The target was a PRD domain-containing protein from Loigolactobacillus rennini.

Target sequence: MTNDDIMASPDIKKMIADAKYPSRTKQVFNFTLIEMKKKQLRPTHTQLLVLANHLSEMVTRSNEHQQLTAVDPKLFDQVSRSAMEIAEKVTNKIGDLAESEKYVLSIHFEAAKQKA

Starting nanobody, numbered sequentially rather than by an antibody scheme: QVQLQESGGGLVQAGGSLRLSCAASGRTFSLYIMGWFRQAPGKEREFVAAIFQYGGPTKYVDSVKGRFTISRDNSKNTVYLEMNSLKPEDTAVYYCGARNDAGGSLDSPSYYRYWGQGTQVTVSS

Here is the predicted structure of the unmutated complex.
Amino acid sequence: MTNDDIMASPDIKKMIADAKYPSRTKQVFNFTLIEMKKKQLRPTHTQLLVLANHLSEMVTRSNEHQQLTAVDPKLFDQVSRSAMEIAEKVTNKIGDLAESEKYVLSIHFEAAKQKA
Amino acid sequence: QVQLQESGGGLVQAGGSLRLSCAASGRTFSLYIMGWFRQAPGKEREFVAAIFQYGGPTKYVDSVKGRFTISRDNSKNTVYLEMNSLKPEDTAVYYCGARNDAGGSLDSPSYYRYWGQGTQVTVSS
Repeated sequence: MTNDDIMASPDIKKMIADAKYPSRTKQVFNFTLIEMKKKQLRPTHTQLLVLANHLSEMVTRSNEHQQLTAVDPKLFDQVSRSAMEIAEKVTNKIGDLAESEKYVLSIHFEAAKQKA
Repeated sequence: QVQLQESGGGLVQAGGSLRLSCAASGRTFSLYIMGWFRQAPGKEREFVAAIFQYGGPTKYVDSVKGRFTISRDNSKNTVYLEMNSLKPEDTAVYYCGARNDAGGSLDSPSYYRYWGQGTQVTVSS
């Protein structure tokens, strides 16, 4: 399934359209799909819906200068380096986000690594 | 938008085991971080455990670590709490909660938007 096929999916389109900032959410989601593809991740459709929803929330926090409350980094010790690297790239692409964002985002990429 | 129903509570002897279930209906269960909380008479609702959307990571209150296990089955829209080595101080009404936002304290009930009605767990000495 290509990134264009994913972006055309009705429920992905609806999730993005319902975001508070749809245009930026779409841009960030597409960037994220490209980074996942570089790492040969194969997310399920449900994982993509959950990810799109989370990215829309990150964009909202960035645009509205809201800071995600700190998380315990030790909860994320089992996340792979490659999943955390994607999370850092996406968090930095969005910008103006608390450090906690990369930890929380990383679980989406870790889940996409492990199975179909 | 999501409705939650707990089951599996009951009366059990100290040292015993119970498995709680929380069935979800409505909006897509996989979007939510799920938590278990409990409330004993005269006390505030306290955090027990939480689980992220994909079955991990998890977090537990210290008093239940090693004894309780939270898990989820997204295909059945259900979250579980396996409770082993039960103690009288575990006696409470157990509630499941759902939250959209992954950030912030997993421990605070104020971040959980949807709640079940609760199931009673009574541990006799």

All structures and effects described here were predicted computationally and judged at the binding interface, not measured.

The first mutation, L106I in the binder's CDR3, was predicted to be unfavorable for binding. The leucine had only grazed target L75, and the isoleucine kept no steady contact at all. Branching closer to the backbone may have cost the side chain its reach. Binder G104 gained a backbone hydrogen bond to target T69, but the starting design remained the parent sequence.

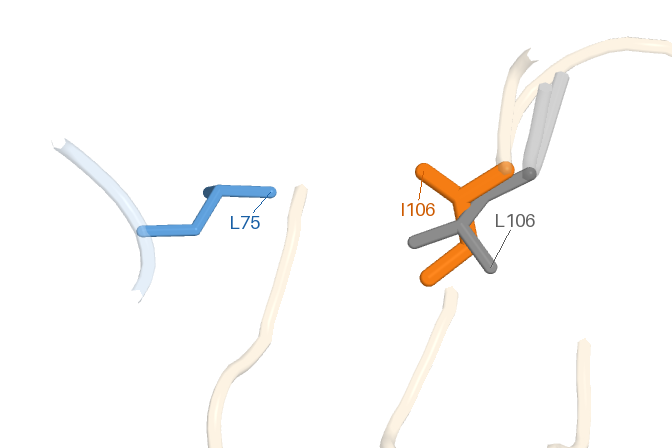
L106I beside target L75, with the old side chain in gray, the new one in orange and the target in blue. In every panel, a dashed line is a polar contact in that particular model; the text goes by what most predictions agree on, which may be fewer bonds.

Predicted affinity after F52M, in CDR2, was sharply reduced. The phenylalanine had rested against target F76 and I107, whereas the methionine variant could not be placed on the target with confidence. Methionine is also hydrophobic, so the loss suggested that this patch needed the flat, rigid shape of a ring.

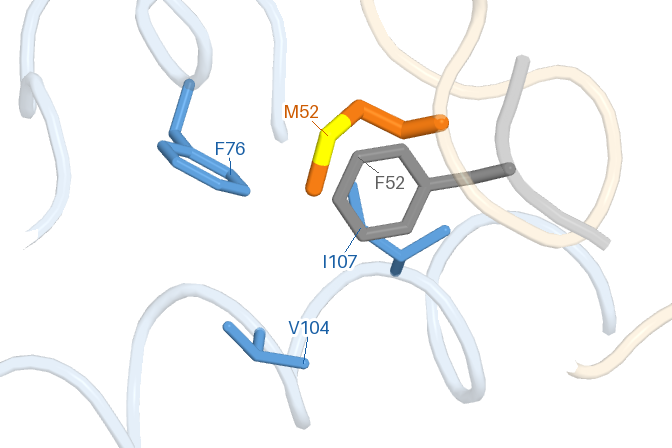
F52M with target F76, V104 and I107.

Taken alone, the G104N variant in CDR3 was expected to bind less tightly than the parent sequence. The glycine had lain lightly along the target loop from L68 to V71. Asparagine settled against target T69, and hydrogen bonds appeared from binder N100 to target E57 and from the backbone of binder S105 to T69. However, binder Y54 lost its packing against target Q47. Making room for a side chain here may have disturbed the fit elsewhere.

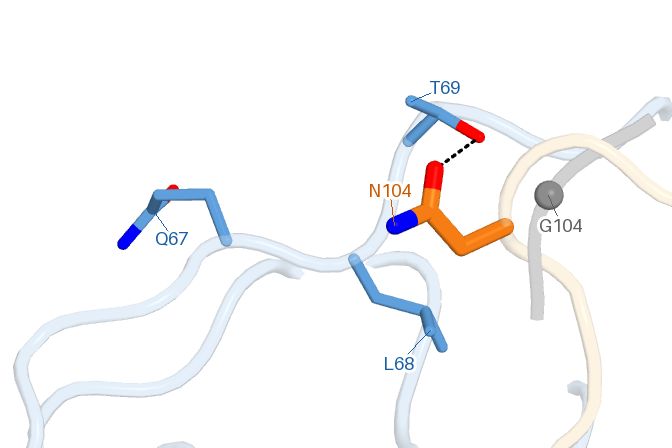
G104N with target Q67, L68 and T69.

With L31S, in CDR1, the modelled binder appeared to hold the target far less tightly. Leucine had leaned on V50 and N53 in a target helix, and with serine no reliable binding arrangement emerged. A small polar side chain probably could not replace that nonpolar contact.

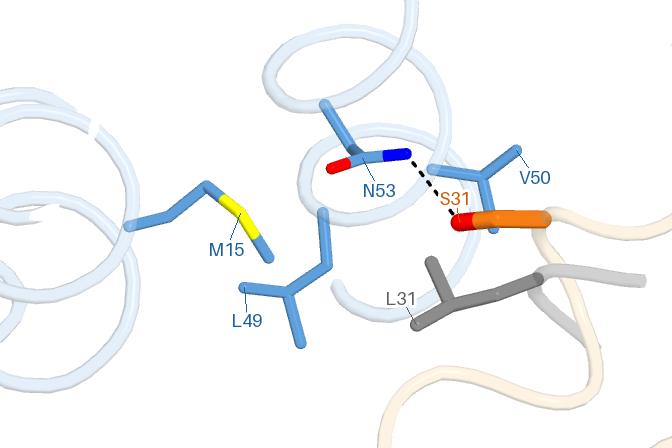
L31S with target M15, L49, V50 and N53.

Once L31V was in place, the binder was predicted to bind about as before. Valine met the same target residues as leucine, V50 and N53, suggesting that a shorter side chain sufficed if it stayed hydrophobic. With no clear gain, the mutation was not carried forward.

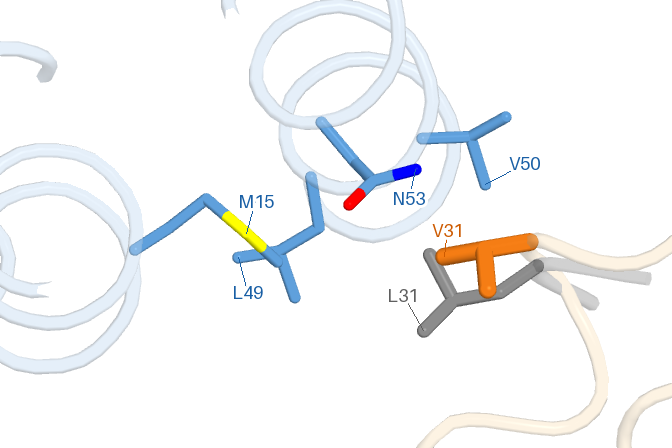
L31V with target M15, L49, V50 and N53.

Introduced into CDR3, N100Q left the computed affinity essentially conserved. Asparagine had just reached target E57, while the longer glutamine formed a hydrogen bond with it. Binder D101 also no longer sat close to the like charge of E57. Both changes looked helpful, so the contacts did not explain the neutral result, and the parent sequence stayed as it was.

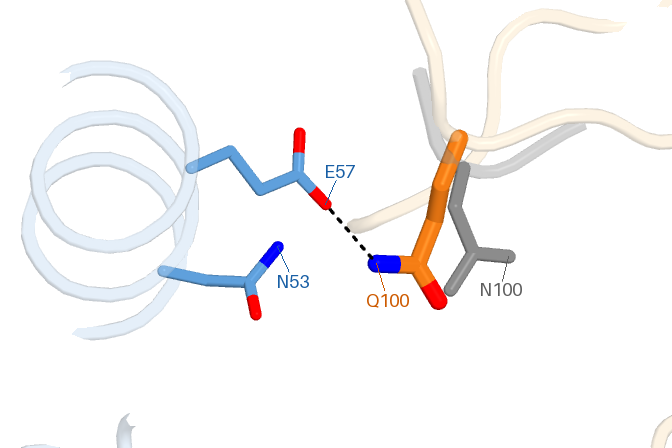
N100Q with target N53 and E57.

G56L, in CDR2, had no appreciable effect on predicted binding. Glycine and leucine alike made only marginal contact with target I107. A hydrophobic side chain generally helps when it is buried, and this one apparently found little to cover. It was not kept.

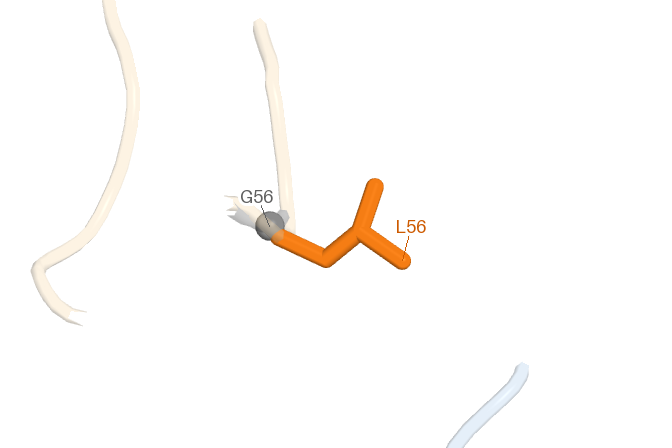
G56L, with no target residue close enough to be drawn.

Predicted affinity after N100T was improved. The asparagine's faint contact with target E57 gave way to a faint contact between threonine and target N53, which did little to explain the gain. The branched threonine may have favored a useful CDR3 shape in a way that asparagine and glutamine did not. This variant became the parent sequence.

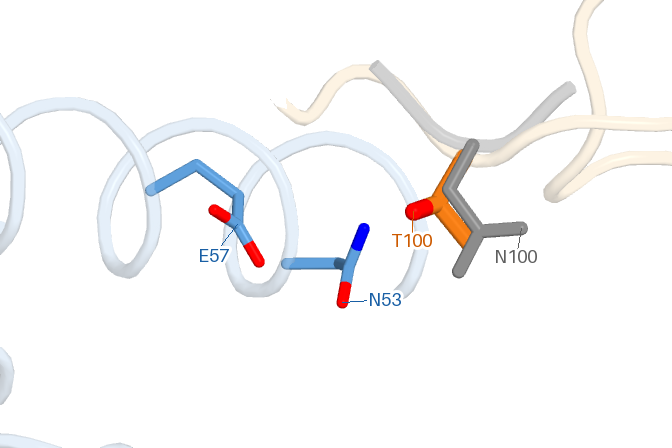
N100T with target N53 and E57.

The A102P variant, also in CDR3, was expected to bind more tightly than its parent. Alanine had merely brushed target E57, but proline nestled against target H54, L68 and V104. Nearby, binder G104 gained backbone-to-backbone hydrogen bonds with target T69 and A70. Proline adds nonpolar surface and restricts the backbone, so it plausibly both filled a space and aligned the two loops. A102P joined N100T in the parent sequence.

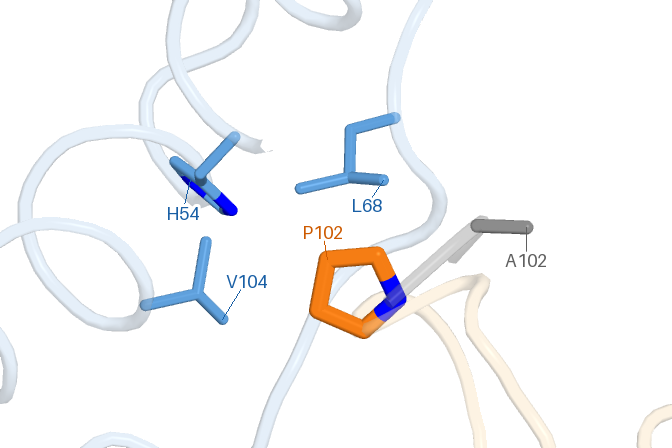
A102P with target H54, L68 and V104, the old binder laid onto the new pose.

With G104K, the binder appeared to bind much more weakly in the prediction. Glycine had been pairing its backbone with target T69 and A70, and the lysine variant yielded no trustworthy model of the complex. Such a close approach probably left little room for a long, charged side chain.

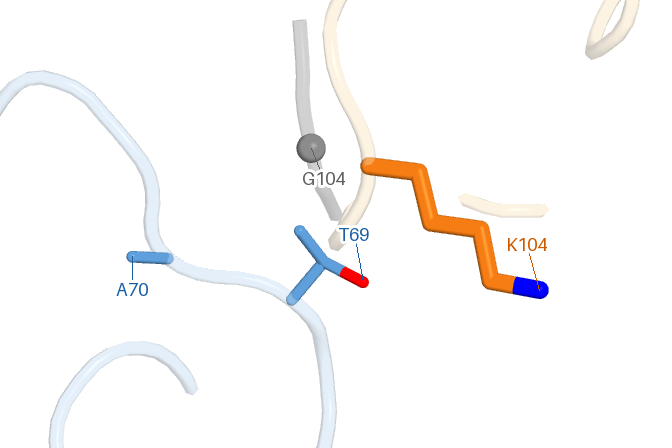
G104K with target T69 and A70, the variant laid onto the earlier design's pose.

Once Y54A was made in CDR2, the binder was predicted to bind far more loosely. Tyrosine had spread across target Q47, V50, I107, H108 and A111 and formed a hydrogen bond to H108. Alanine retained only the packing against I107 and H108, and the binder shifted. Binder S30 took over target V50 from binder L31, which moved to target E57. Binder F52 exchanged target I107 for L75, and binder G104 lost its backbone bond to target T69. The tyrosine therefore seemed to anchor the orientation of the whole nanobody.

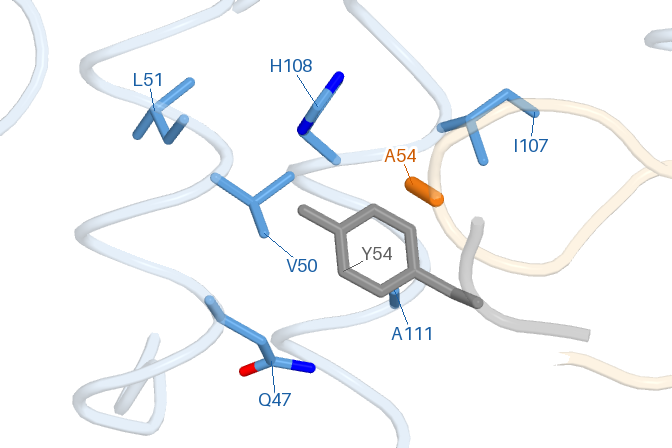
Y54A with target Q47, V50, L51, I107, H108 and A111.

Introduced into the parent sequence, G104L severely compromised the computed affinity. The backbone bonds to target T69 and A70 gave way to a glancing contact with T69, and binder P102 came away from target L68. A new hydrogen bond from binder T100 to target E57 did not compensate. Polar, charged and hydrophobic replacements had all fared worse, pointing to glycine's small size or backbone freedom as the property that mattered.

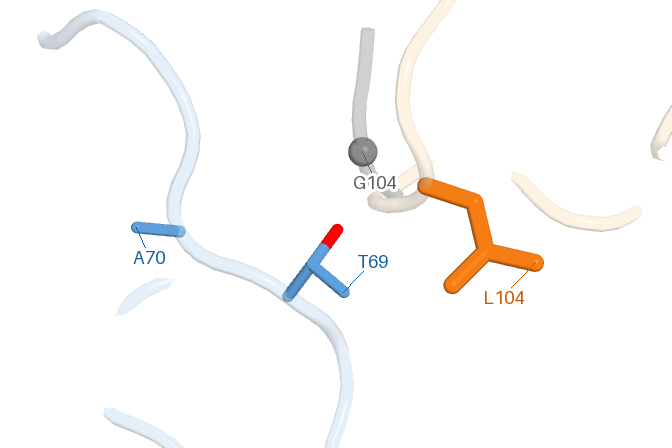
G104L with target T69 and A70.

L31F was predicted to be strongly unfavorable. Phenylalanine kept the leucine's contacts with target V50 and N53 and added target M15 and L49, so the contacts alone did not account for the loss. The ring may have been too bulky to sit comfortably there, since touching more residues need not mean fitting them better.

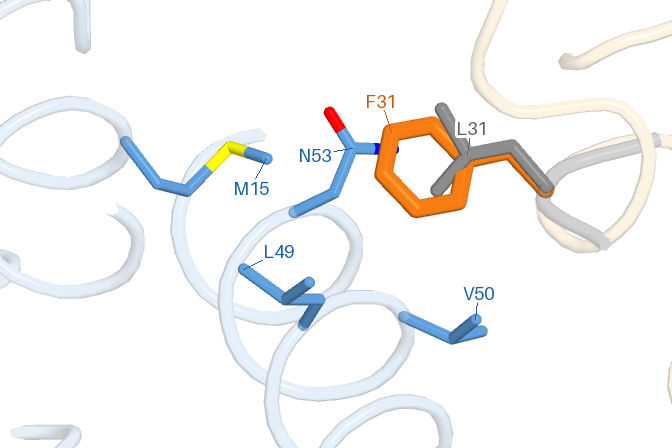
L31F with target M15, L49, V50 and N53.

Modelled affinity after L31Y was reduced, though less severely. Tyrosine reached target M15 as well as V50 and N53, and binder F52 regained contact with target F76. Again, no lost contact explained the decline. Both rings had done worse than leucine, consistent with a preference for a compact aliphatic side chain, and binder L31 was retained.

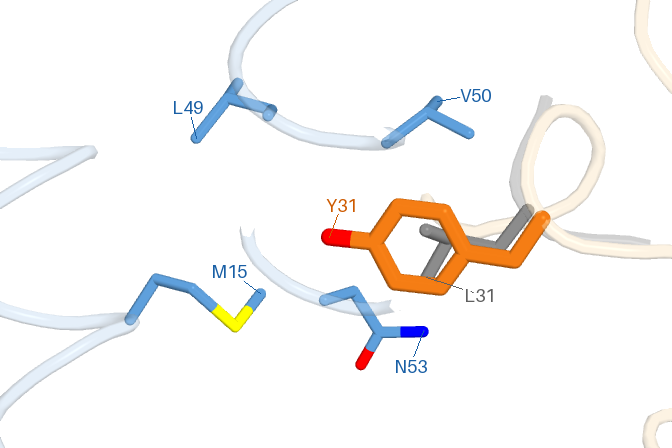
L31Y with target M15, L49, V50 and N53.

The Q53W variant, in CDR2, was expected to bind more tightly than the parent sequence. Glutamine had only skimmed target V50 and I107, whereas tryptophan pressed against both and against target H54 and H108. Its broad ring probably filled space between the helices that glutamine had left open. Hydrogen bonds also appeared from binder Y54 to the backbone of target Q47 and from binder Y111 to target T69. The mutation was kept.

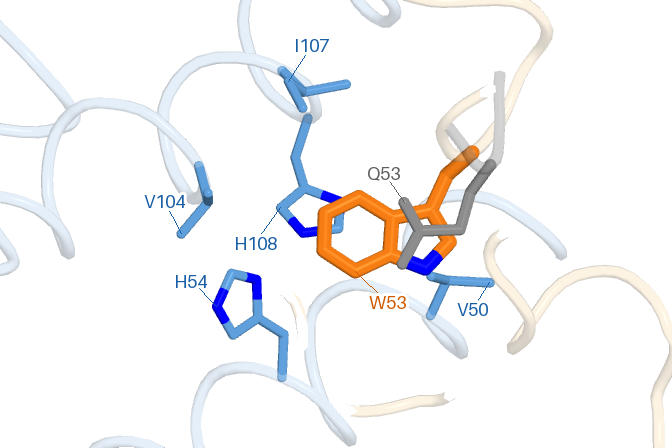
Q53W with target V50, H54, V104, I107 and H108.

The best design thus combined Q53W, N100T and A102P. Its interface was modelled with confidence, and it was predicted to bind far better than the starting nanobody.

Final sequence: QVQLQESGGGLVQAGGSLRLSCAASGRTFSLYIMGWFRQAPGKEREFVAAIFWYGGPTKYVDSVKGRFTISRDNSKNTVYLEMNSLKPEDTAVYYCGARTDPGGSLDSPSYYRYWGQGTQVTVSS

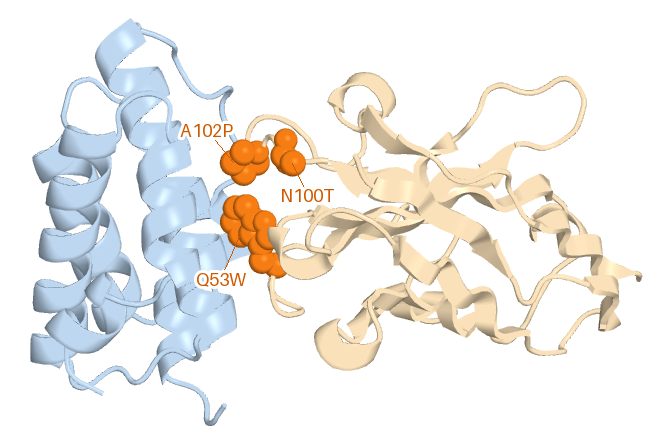
The final complex, with the target in pale blue, the binder in pale orange and the side chains changed by Q53W, N100T and A102P as orange spheres.

Against this target, the predictions favored an aromatic CDR2 covering the helical surface around target V50, H54, I107 and H108. Binder F52, W53 and Y54 carried that part of the interface, while binder P57, which was never varied, lay against target L75, F76 and I107. At binder position 31, they favored a modest aliphatic side chain, leucine or valine, against target V50 and N53. In CDR3, they favored threonine at 100, proline at 102 against target L68 and V104, and glycine at 104 to pair with the backbone of target T69 and A70, with binder Y111 also bonding to T69.

The changes to avoid, by the same predictions, were removing the ring at binder position 52 or 54, adding a side chain at 104, putting a small polar or aromatic residue at 31, and swapping leucine for isoleucine at 106. An extra contact or hydrogen bond was not enough by itself, and added bulk was favored only where the target seemed to have room for it.